An antibody Fv against a DUF4183 domain-containing protein from Bacillaceae

The surface covered by the binder was made largely of loops, flanked by short stretches of strand and a helical turn. It offered exposed backbone, a few hydrophobic side chains and charges of both signs. The target was a DUF4183 domain-containing protein from Bacillaceae, and the binder an antibody Fv. All structures and binding effects described here were computed and would need confirmation by experiment.

Target sequence: MNNNFCYCPPVPPTPPPPSNVLKAETSQYTAISDGVKTVYTNQDKVPEYSTSDILNPNDVSYINLFINGILQPATIYNVQPGSLQLLVDQSDIPRNGVPIILQFIKILSN

Starting design: VH: QVQLQQSRAELARPGASVKMSCKASGYISNGHNLQWVKQRPGQALEWIGYIIPVIGFAKNNQKFKDKATLTADKSSSTAYMQLSSLTSDDSAVYYCARLEGKHGYWGQGTTLTVSS VL: DIVLTQSPAILSVTPGDSVSLSCRASQSVRKSLHWYQQRSHESPRLLITYASQLGSGIPSRFSGNGSGTDFTLNINSVETEDFGMYFCQQDSRTPFTFGGGTKLEIK

A model of the two together, with the target as the first chain:
Amino acid sequence: MNNNFCYCPPVPPTPPPPSNVLKAETSQYTAISDGVKTVYTNQDKVPEYSTSDILNPNDVSYINLFINGILQPATIYNVQPGSLQLLVDQSDIPRNGVPIILQFIKILSN
Amino acid sequence: QVQLQQSRAELARPGASVKMSCKASGYISNGHNLQWVKQRPGQALEWIGYIIPVIGFAKNNQKFKDKATLTADKSSSTAYMQLSSLTSDDSAVYYCARLEGKHGYWGQGTTLTVSS
Amino acid sequence: DIVLTQSPAILSVTPGDSVSLSCRASQSVRKSLHWYQQRSHESPRLLITYASQLGSGIPSRFSGNGSGTDFTLNINSVETEDFGMYFCQQDSRTPFTFGGGTKLEIK
């Protein structure tokens, strides 16, 4: 049997239901090709168009590389903390002025 | 396959400004490097600069720093070039181009005529 | 700025002839030298990239060689569609620059 005094504890707010969509944090490293370079470091970063250095791959969920706006297969580059190496022949080196963009995605847990 | 469609020919008076466009179609992202080039009749090509629309980065030939302003609209895949303080020397055909390794995509050109 | 000097300014040939066009840079551009064709009243067309790599869709009668400061565009057995202007361009250093062009015309 309930009465007013039995209900009295304030009910804490119901937490929102879990989302079907996990949140993610993204960051971006941007450099611009000089037409020769195949190894990019944090010193090559364009600060105005970057939100991070080249992050440790083990600290993020996955990485995308875009060269001139085109997503690259993971087989043609290697990422280490502070270092991006393009695994391309000289004939495939991006031209001078071509943007090199690394996107780091960290999927957050609930 | 990429196609670059440039805006129509322009007729302007000295001292005015014009803004011309270059719209990409086909498989396109705003992450590419887009170049602008000037060609006066019977003369060589001159590089004006390039823009990377997705980040808004532009690099101008110093010769054109006070003449040409490069901008882009990320949502419409359209780049713009504004020419200011027009003189007869600005009468030319202006091209946009996207150059990717062995591929060269050029717009059809926009003719600007500056006359009094 | 890197000046590109093309020679000859005009080259008169008969269809079927083989020709060589020269582009000389005022300082080394390594292999960052590209060749374009421009027919009358048309946009430029990429022929050769990185001094020697054939552009997509370009006939194999076109070839290029060179490195540093001296570059050559070769056209083996000129066809009637090949007449027009030819420009070299460097993108080794900003500002990017073009040569003055070589006009290929029918003899």

Residues were numbered sequentially along each chain; those marked heavy or light belong to the binder, and all others to the target. At the start, heavy CDR-H1 lay along N68 and G69, while CDR-H2 covered I32, Y49, G97 and P99. Light H34, Q89 and D91 surrounded R95, and CDR-L3 met N96. Each variant was built on the running best, initially the starting design.

The first variant combined heavy S29D with light Y50F, and its predicted affinity fell sharply. Heavy S29 had hydrogen-bonded to the backbone of G69, and light Y50 to the backbone of I93 and R95. No reliable pose emerged. Phenylalanine lacks the tyrosine hydroxyl and aspartate cannot donate a hydrogen bond as serine does, so either change could have been responsible.

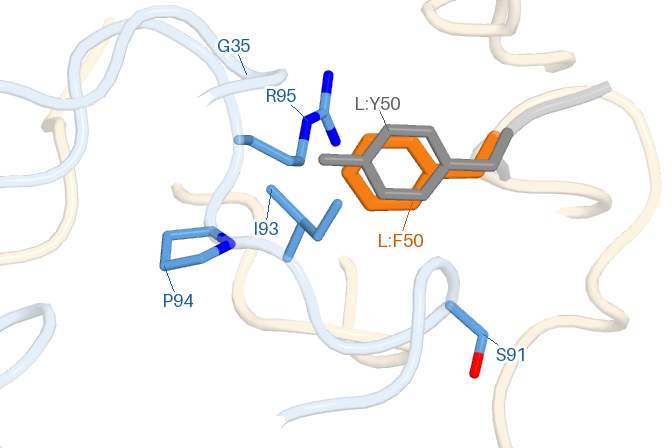
Light Y50F, overlaid on the earlier pose near target I93, P94 and R95, with the old side chain gray, the new one orange and target residues blue. These views use one predicted model apiece and draw its polar contacts as dashes; the text counts only contacts that most of the models share.

Judged against the running best, heavy I52L with light F96Y conferred much weaker predicted binding. Heavy I52 had rested on I32 and P99, and light F96 on N96. The variant could not be placed with confidence, but moving a branch point or adding a hydroxyl may have disturbed a close fit.

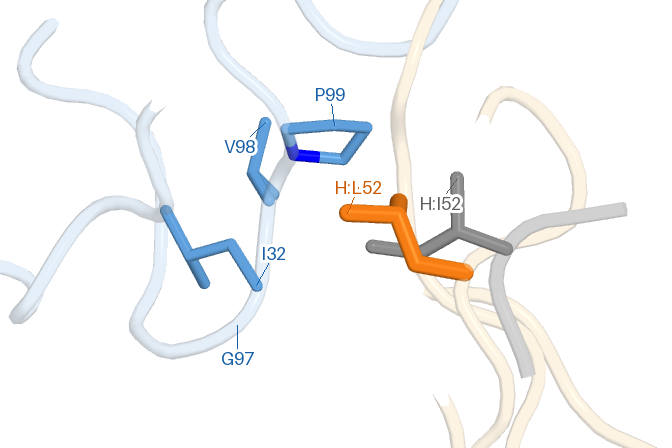
Heavy I52L, overlaid on the earlier pose beside target I32 and P99.

With light Q53K, the binder was expected to bind more avidly. The glutamine in CDR-L2 had only grazed S91, whereas the lysine formed a salt bridge with D92, the likely source of the gain. Nearby, light Y50 shifted from I93 and R95 toward Q90. This variant became the running best.

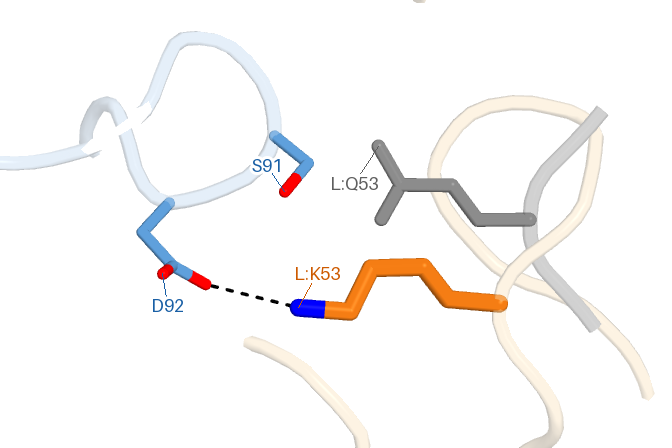
Light Q53K with target S91 and D92.

Once heavy Y27N, I55E and F57V were introduced, the design became a far weaker binder in the model. Heavy Y27 had brushed I70, heavy I55 had lain against Y49, and heavy F57 had covered both I32 and Y49. No dependable pose remained. A new charge and a smaller side chain plausibly suited this hydrophobic patch poorly, although their effects were not separated.

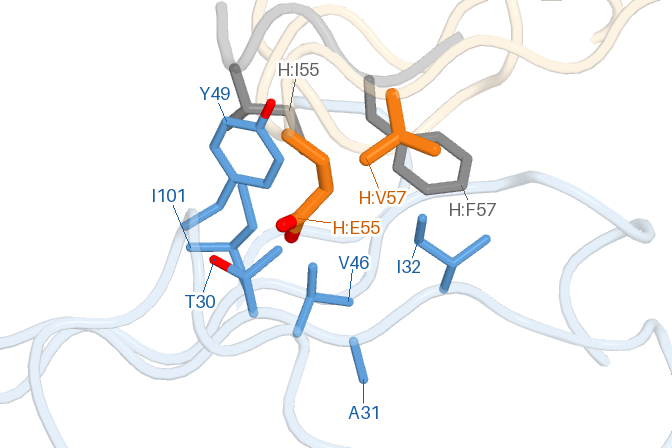
Heavy I55E and F57V, overlaid on the earlier pose near target I32 and Y49.

The next variant carried light R93N and was predicted to bind about as before. Arginine and asparagine alike made only glancing contact with N96, suggesting that this CDR-L3 side chain contributed little. The substitution was not kept at this stage.

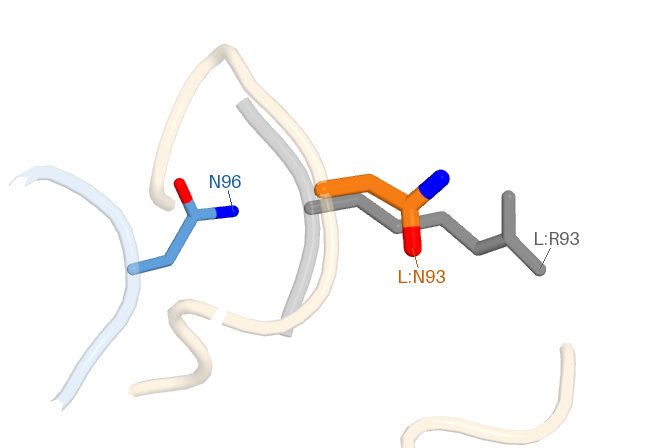
Light R93N beside target N96.

For heavy Y50S and R98K together with light F96L, computed affinity was greatly diminished. Heavy Y50 had packed against G97, heavy R98 had hydrogen-bonded to the backbone of N68, and light F96 had pressed against N96. The model gave no trustworthy arrangement. Removing aromatic rings may have left gaps, and lysine may not have reproduced the bonding geometry of arginine.

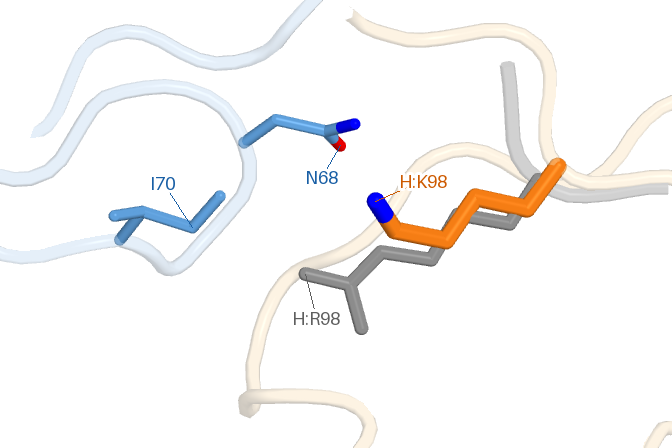
Heavy R98K near target N68 and I70.

Relative to the running best, heavy I52V with L99I reduced predicted binding. The valine kept contact with P99 but no longer reached I32, while the isoleucine lay against R95 as the leucine had. Heavy G31 also lost its backbone hydrogen bond with G69. The shorter side chain at heavy 52 was a plausible, though unisolated, cause.

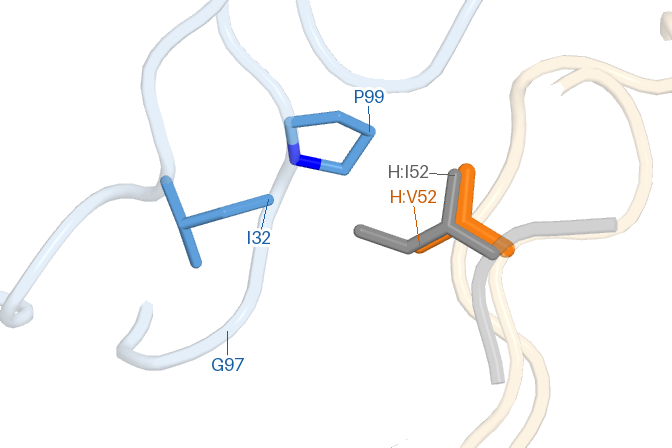
Heavy I52V among target I32, G97 and P99.

With heavy H32G, E100D and G101D, the binder was modelled as binding more avidly. The glycine gave up the histidine's packing on N68. Heavy 100 left I70 and hydrogen-bonded to R95 through its own backbone, while the new heavy D101 lay against D92, an unfavorable pairing of like charges. R95 gained a hydrogen bond from framework residue light Y36 but lost one from light H34, along with its contact with heavy L99. Light Y50 returned to I93. These mixed changes did not clearly explain the gain, and all three substitutions were carried forward.

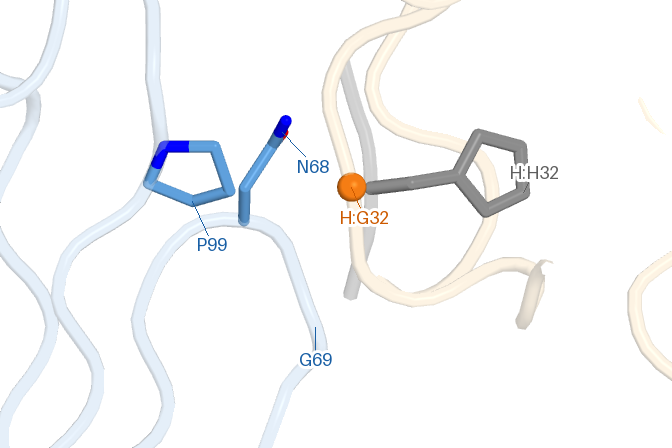
Heavy H32G beside target N68, G69 and P99.

Once heavy H103P and light R93N were added, the design became a tighter predicted binder. Neither histidine nor proline at heavy 103 touched the target steadily, and light 93 still only skimmed N96. However, heavy D100 now settled against R95 and V98, trading its earlier hydrogen bond for one to the backbone of R95, and heavy D101 left D92. Since light R93N had been neutral alone, proline may have reshaped CDR-H3, though it was never tested separately. Both substitutions entered the running best.

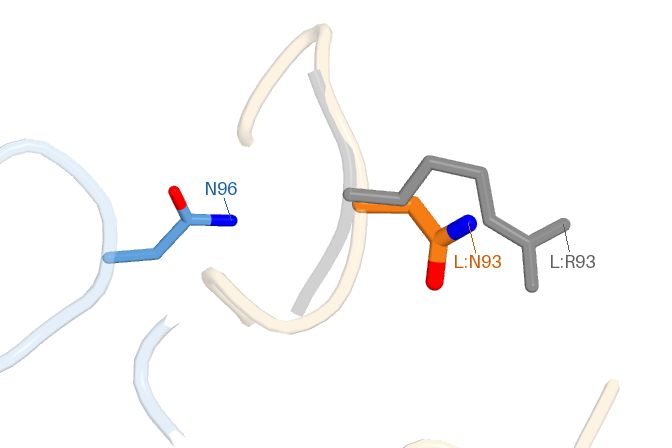
Light R93N next to target N96.

Bearing heavy I55D and F57Y with light Y50H, the binder was predicted to bind much less readily. The heavy residues had covered Y49 and I32, while light Y50 had by now hydrogen-bonded to the backbone of G35, I93 and P94. No convincing pose was found. Added polarity over the hydrophobic patch, or the shorter reach of histidine, could each account for the loss.

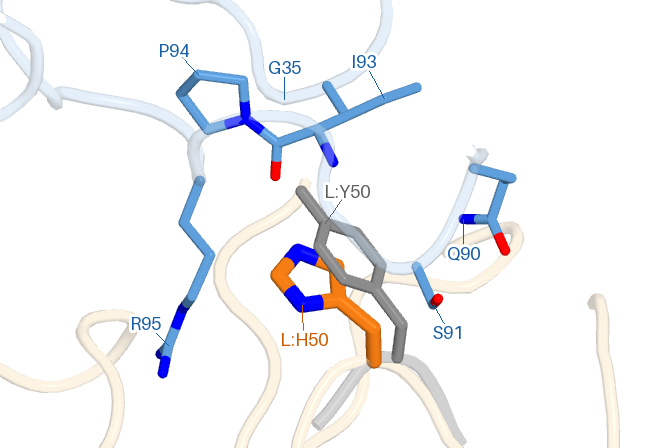
Light Y50H, overlaid on the earlier pose near target G35, I93, P94 and R95.

For the reversion light K53Q, predicted affinity declined. Glutamine preserved the contact with S91 but could not form the salt bridge with D92, and light K31 lost its hold on Q90. Together with the forward substitution, this supported the value of a positive charge here, and the lysine stayed.

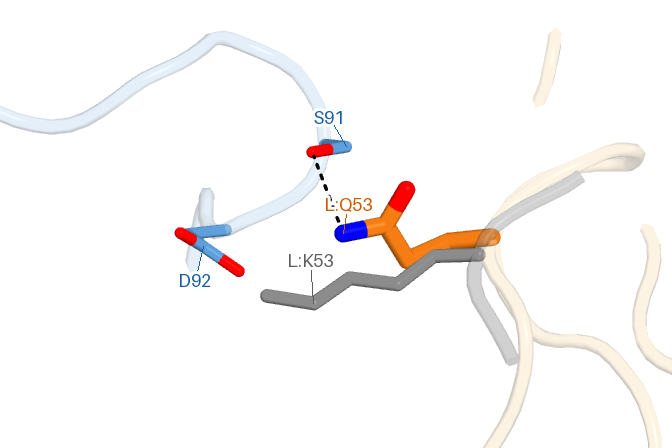
Light K53Q with target S91 and D92.

Judged against the running best, heavy G31I, I52S and D100P conferred far poorer computed binding. Heavy G31 had sat lightly against N68, G69 and P99, heavy I52 had covered I32 and P99, and heavy D100 had engaged P94, R95 and V98. The resulting pose was too uncertain to read. Crowding at the former glycine, lost hydrophobic bulk and a constrained CDR-H3 backbone were all possible causes.

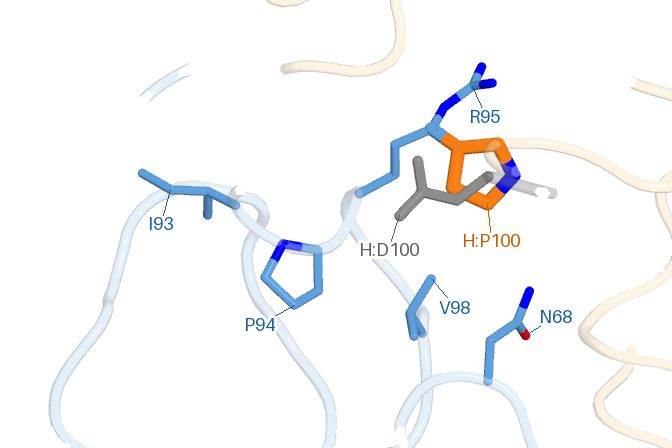
Heavy D100P near target P94, R95 and V98.

With heavy Y50H and R98I, the binder was expected to bind less avidly. The histidine scarcely reached G97, where tyrosine had packed, and the isoleucine could not replace the arginine's hydrogen bond to the backbone of N68. Hydrogen bonds from heavy D101 to N68 and from light H34 to R95 also disappeared, suggesting a wider loosening that could not be assigned to either substitution.

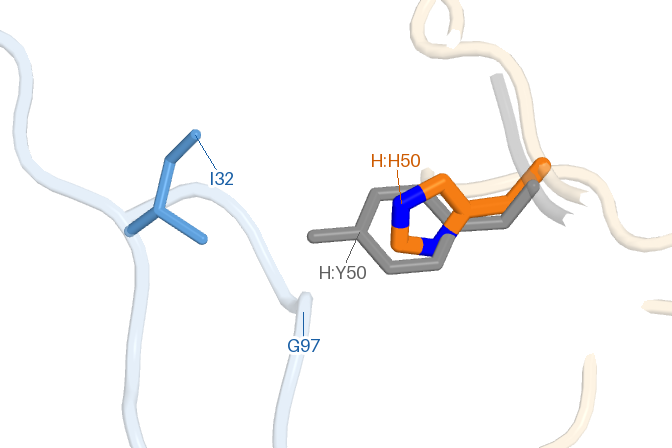
Heavy Y50H beside target I32 and G97.

Once light F96Q was introduced, the design became a weaker predicted binder. The phenylalanine had packed against N96, whereas the glutamine hardly met it, and the backbone of light S92 lost its hydrogen bond to N96. Although N96 is polar, it appeared to be better held by a flat, nonpolar ring than by another amide.

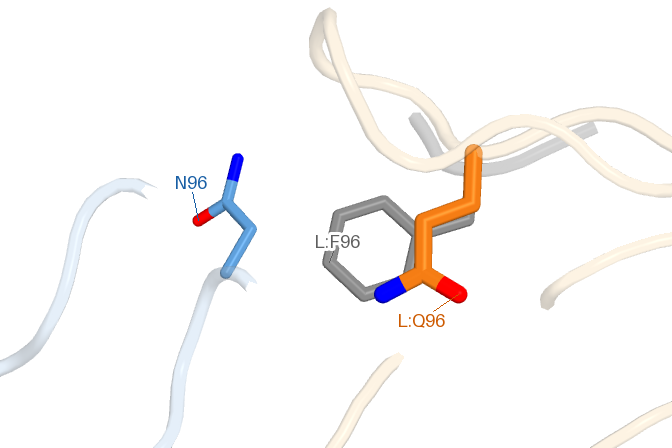
Light F96Q beside target N96.

Carrying heavy L99I and D101E, the binder was computed to bind much as before. The isoleucine still lay against R95, though the backbone hydrogen bond to N68 was gone, and the longer glutamate exchanged a hydrogen bond to N68 for contact with I70. This tolerance hinted that heavy I52V had caused the earlier loss alongside L99I, although the background differed. Neither substitution was kept.

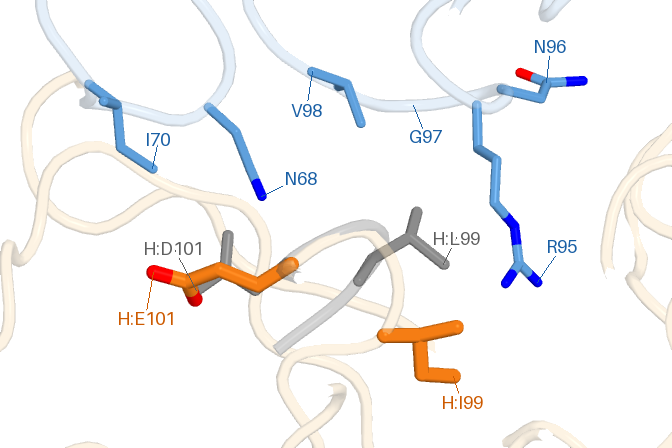
Heavy L99I and D101E near target N68, I70 and R95.

For light S32G, predicted affinity was essentially retained. The serine in CDR-L1 had only brushed G35, and the glycine made no lasting contact, so little was apparently at stake. The running best was unchanged.

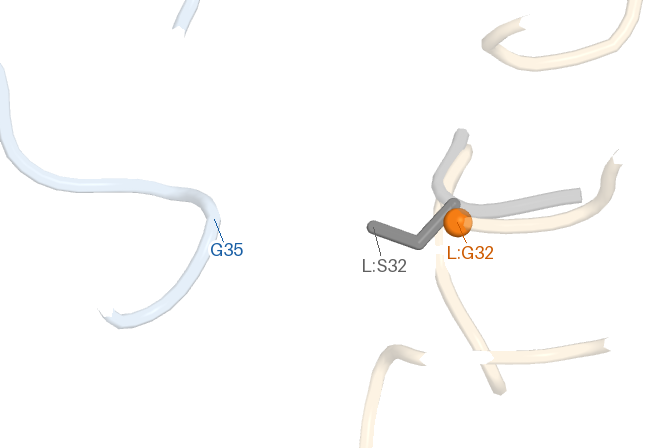
Light S32G near target G35.

The best design overall therefore carried heavy H32G, E100D, G101D and H103P with light Q53K and R93N. Its predicted binding was far better than that of the start, and its interface was modelled with confidence.

Final design: VH: QVQLQQSRAELARPGASVKMSCKASGYISNGGNLQWVKQRPGQALEWIGYIIPVIGFAKNNQKFKDKATLTADKSSSTAYMQLSSLTSDDSAVYYCARLDDKPGYWGQGTTLTVSS VL: DIVLTQSPAILSVTPGDSVSLSCRASQSVRKSLHWYQQRSHESPRLLITYASKLGSGIPSRFSGNGSGTDFTLNINSVETEDFGMYFCQQDSNTPFTFGGGTKLEIK

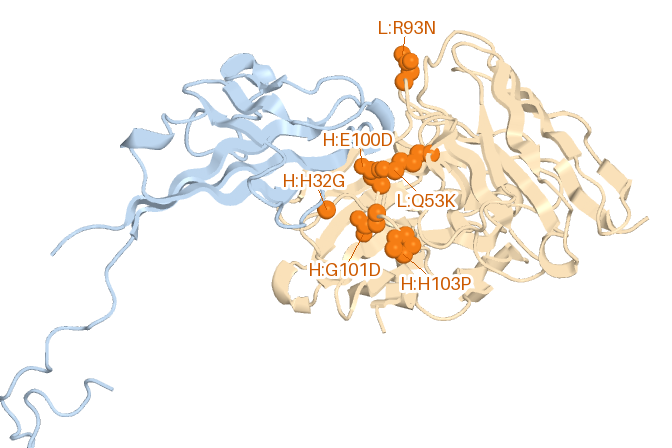
The final complex, with the target pale blue, the binder pale orange and side chains that differ from the start as orange spheres.

The predictions favored a binder that enclosed R95 with an acid at light D91, hydrogen-bonding side chains at light H34, Y36 and Q89, and packing from heavy L99 and D100. Single substitutions most directly supported lysine at light 53, opposite D92, and phenylalanine at light 96, against N96. Combined substitutions suggested keeping hydrophobic heavy I52, I55 and F57 over I32, Y49 and P99, and the ring of heavy Y50 on G97. They also pointed to hydrogen-bond donors for exposed target backbone at heavy S29, heavy R98 and light Y50. Light 32 and 93 tolerated change, as did heavy 99 and 101 when altered conservatively together. The changes to avoid, by these predictions, were acids or smaller side chains over the hydrophobic patch, loss of the aromatic rings or backbone-binding donors, and removal of the positive charge facing D92.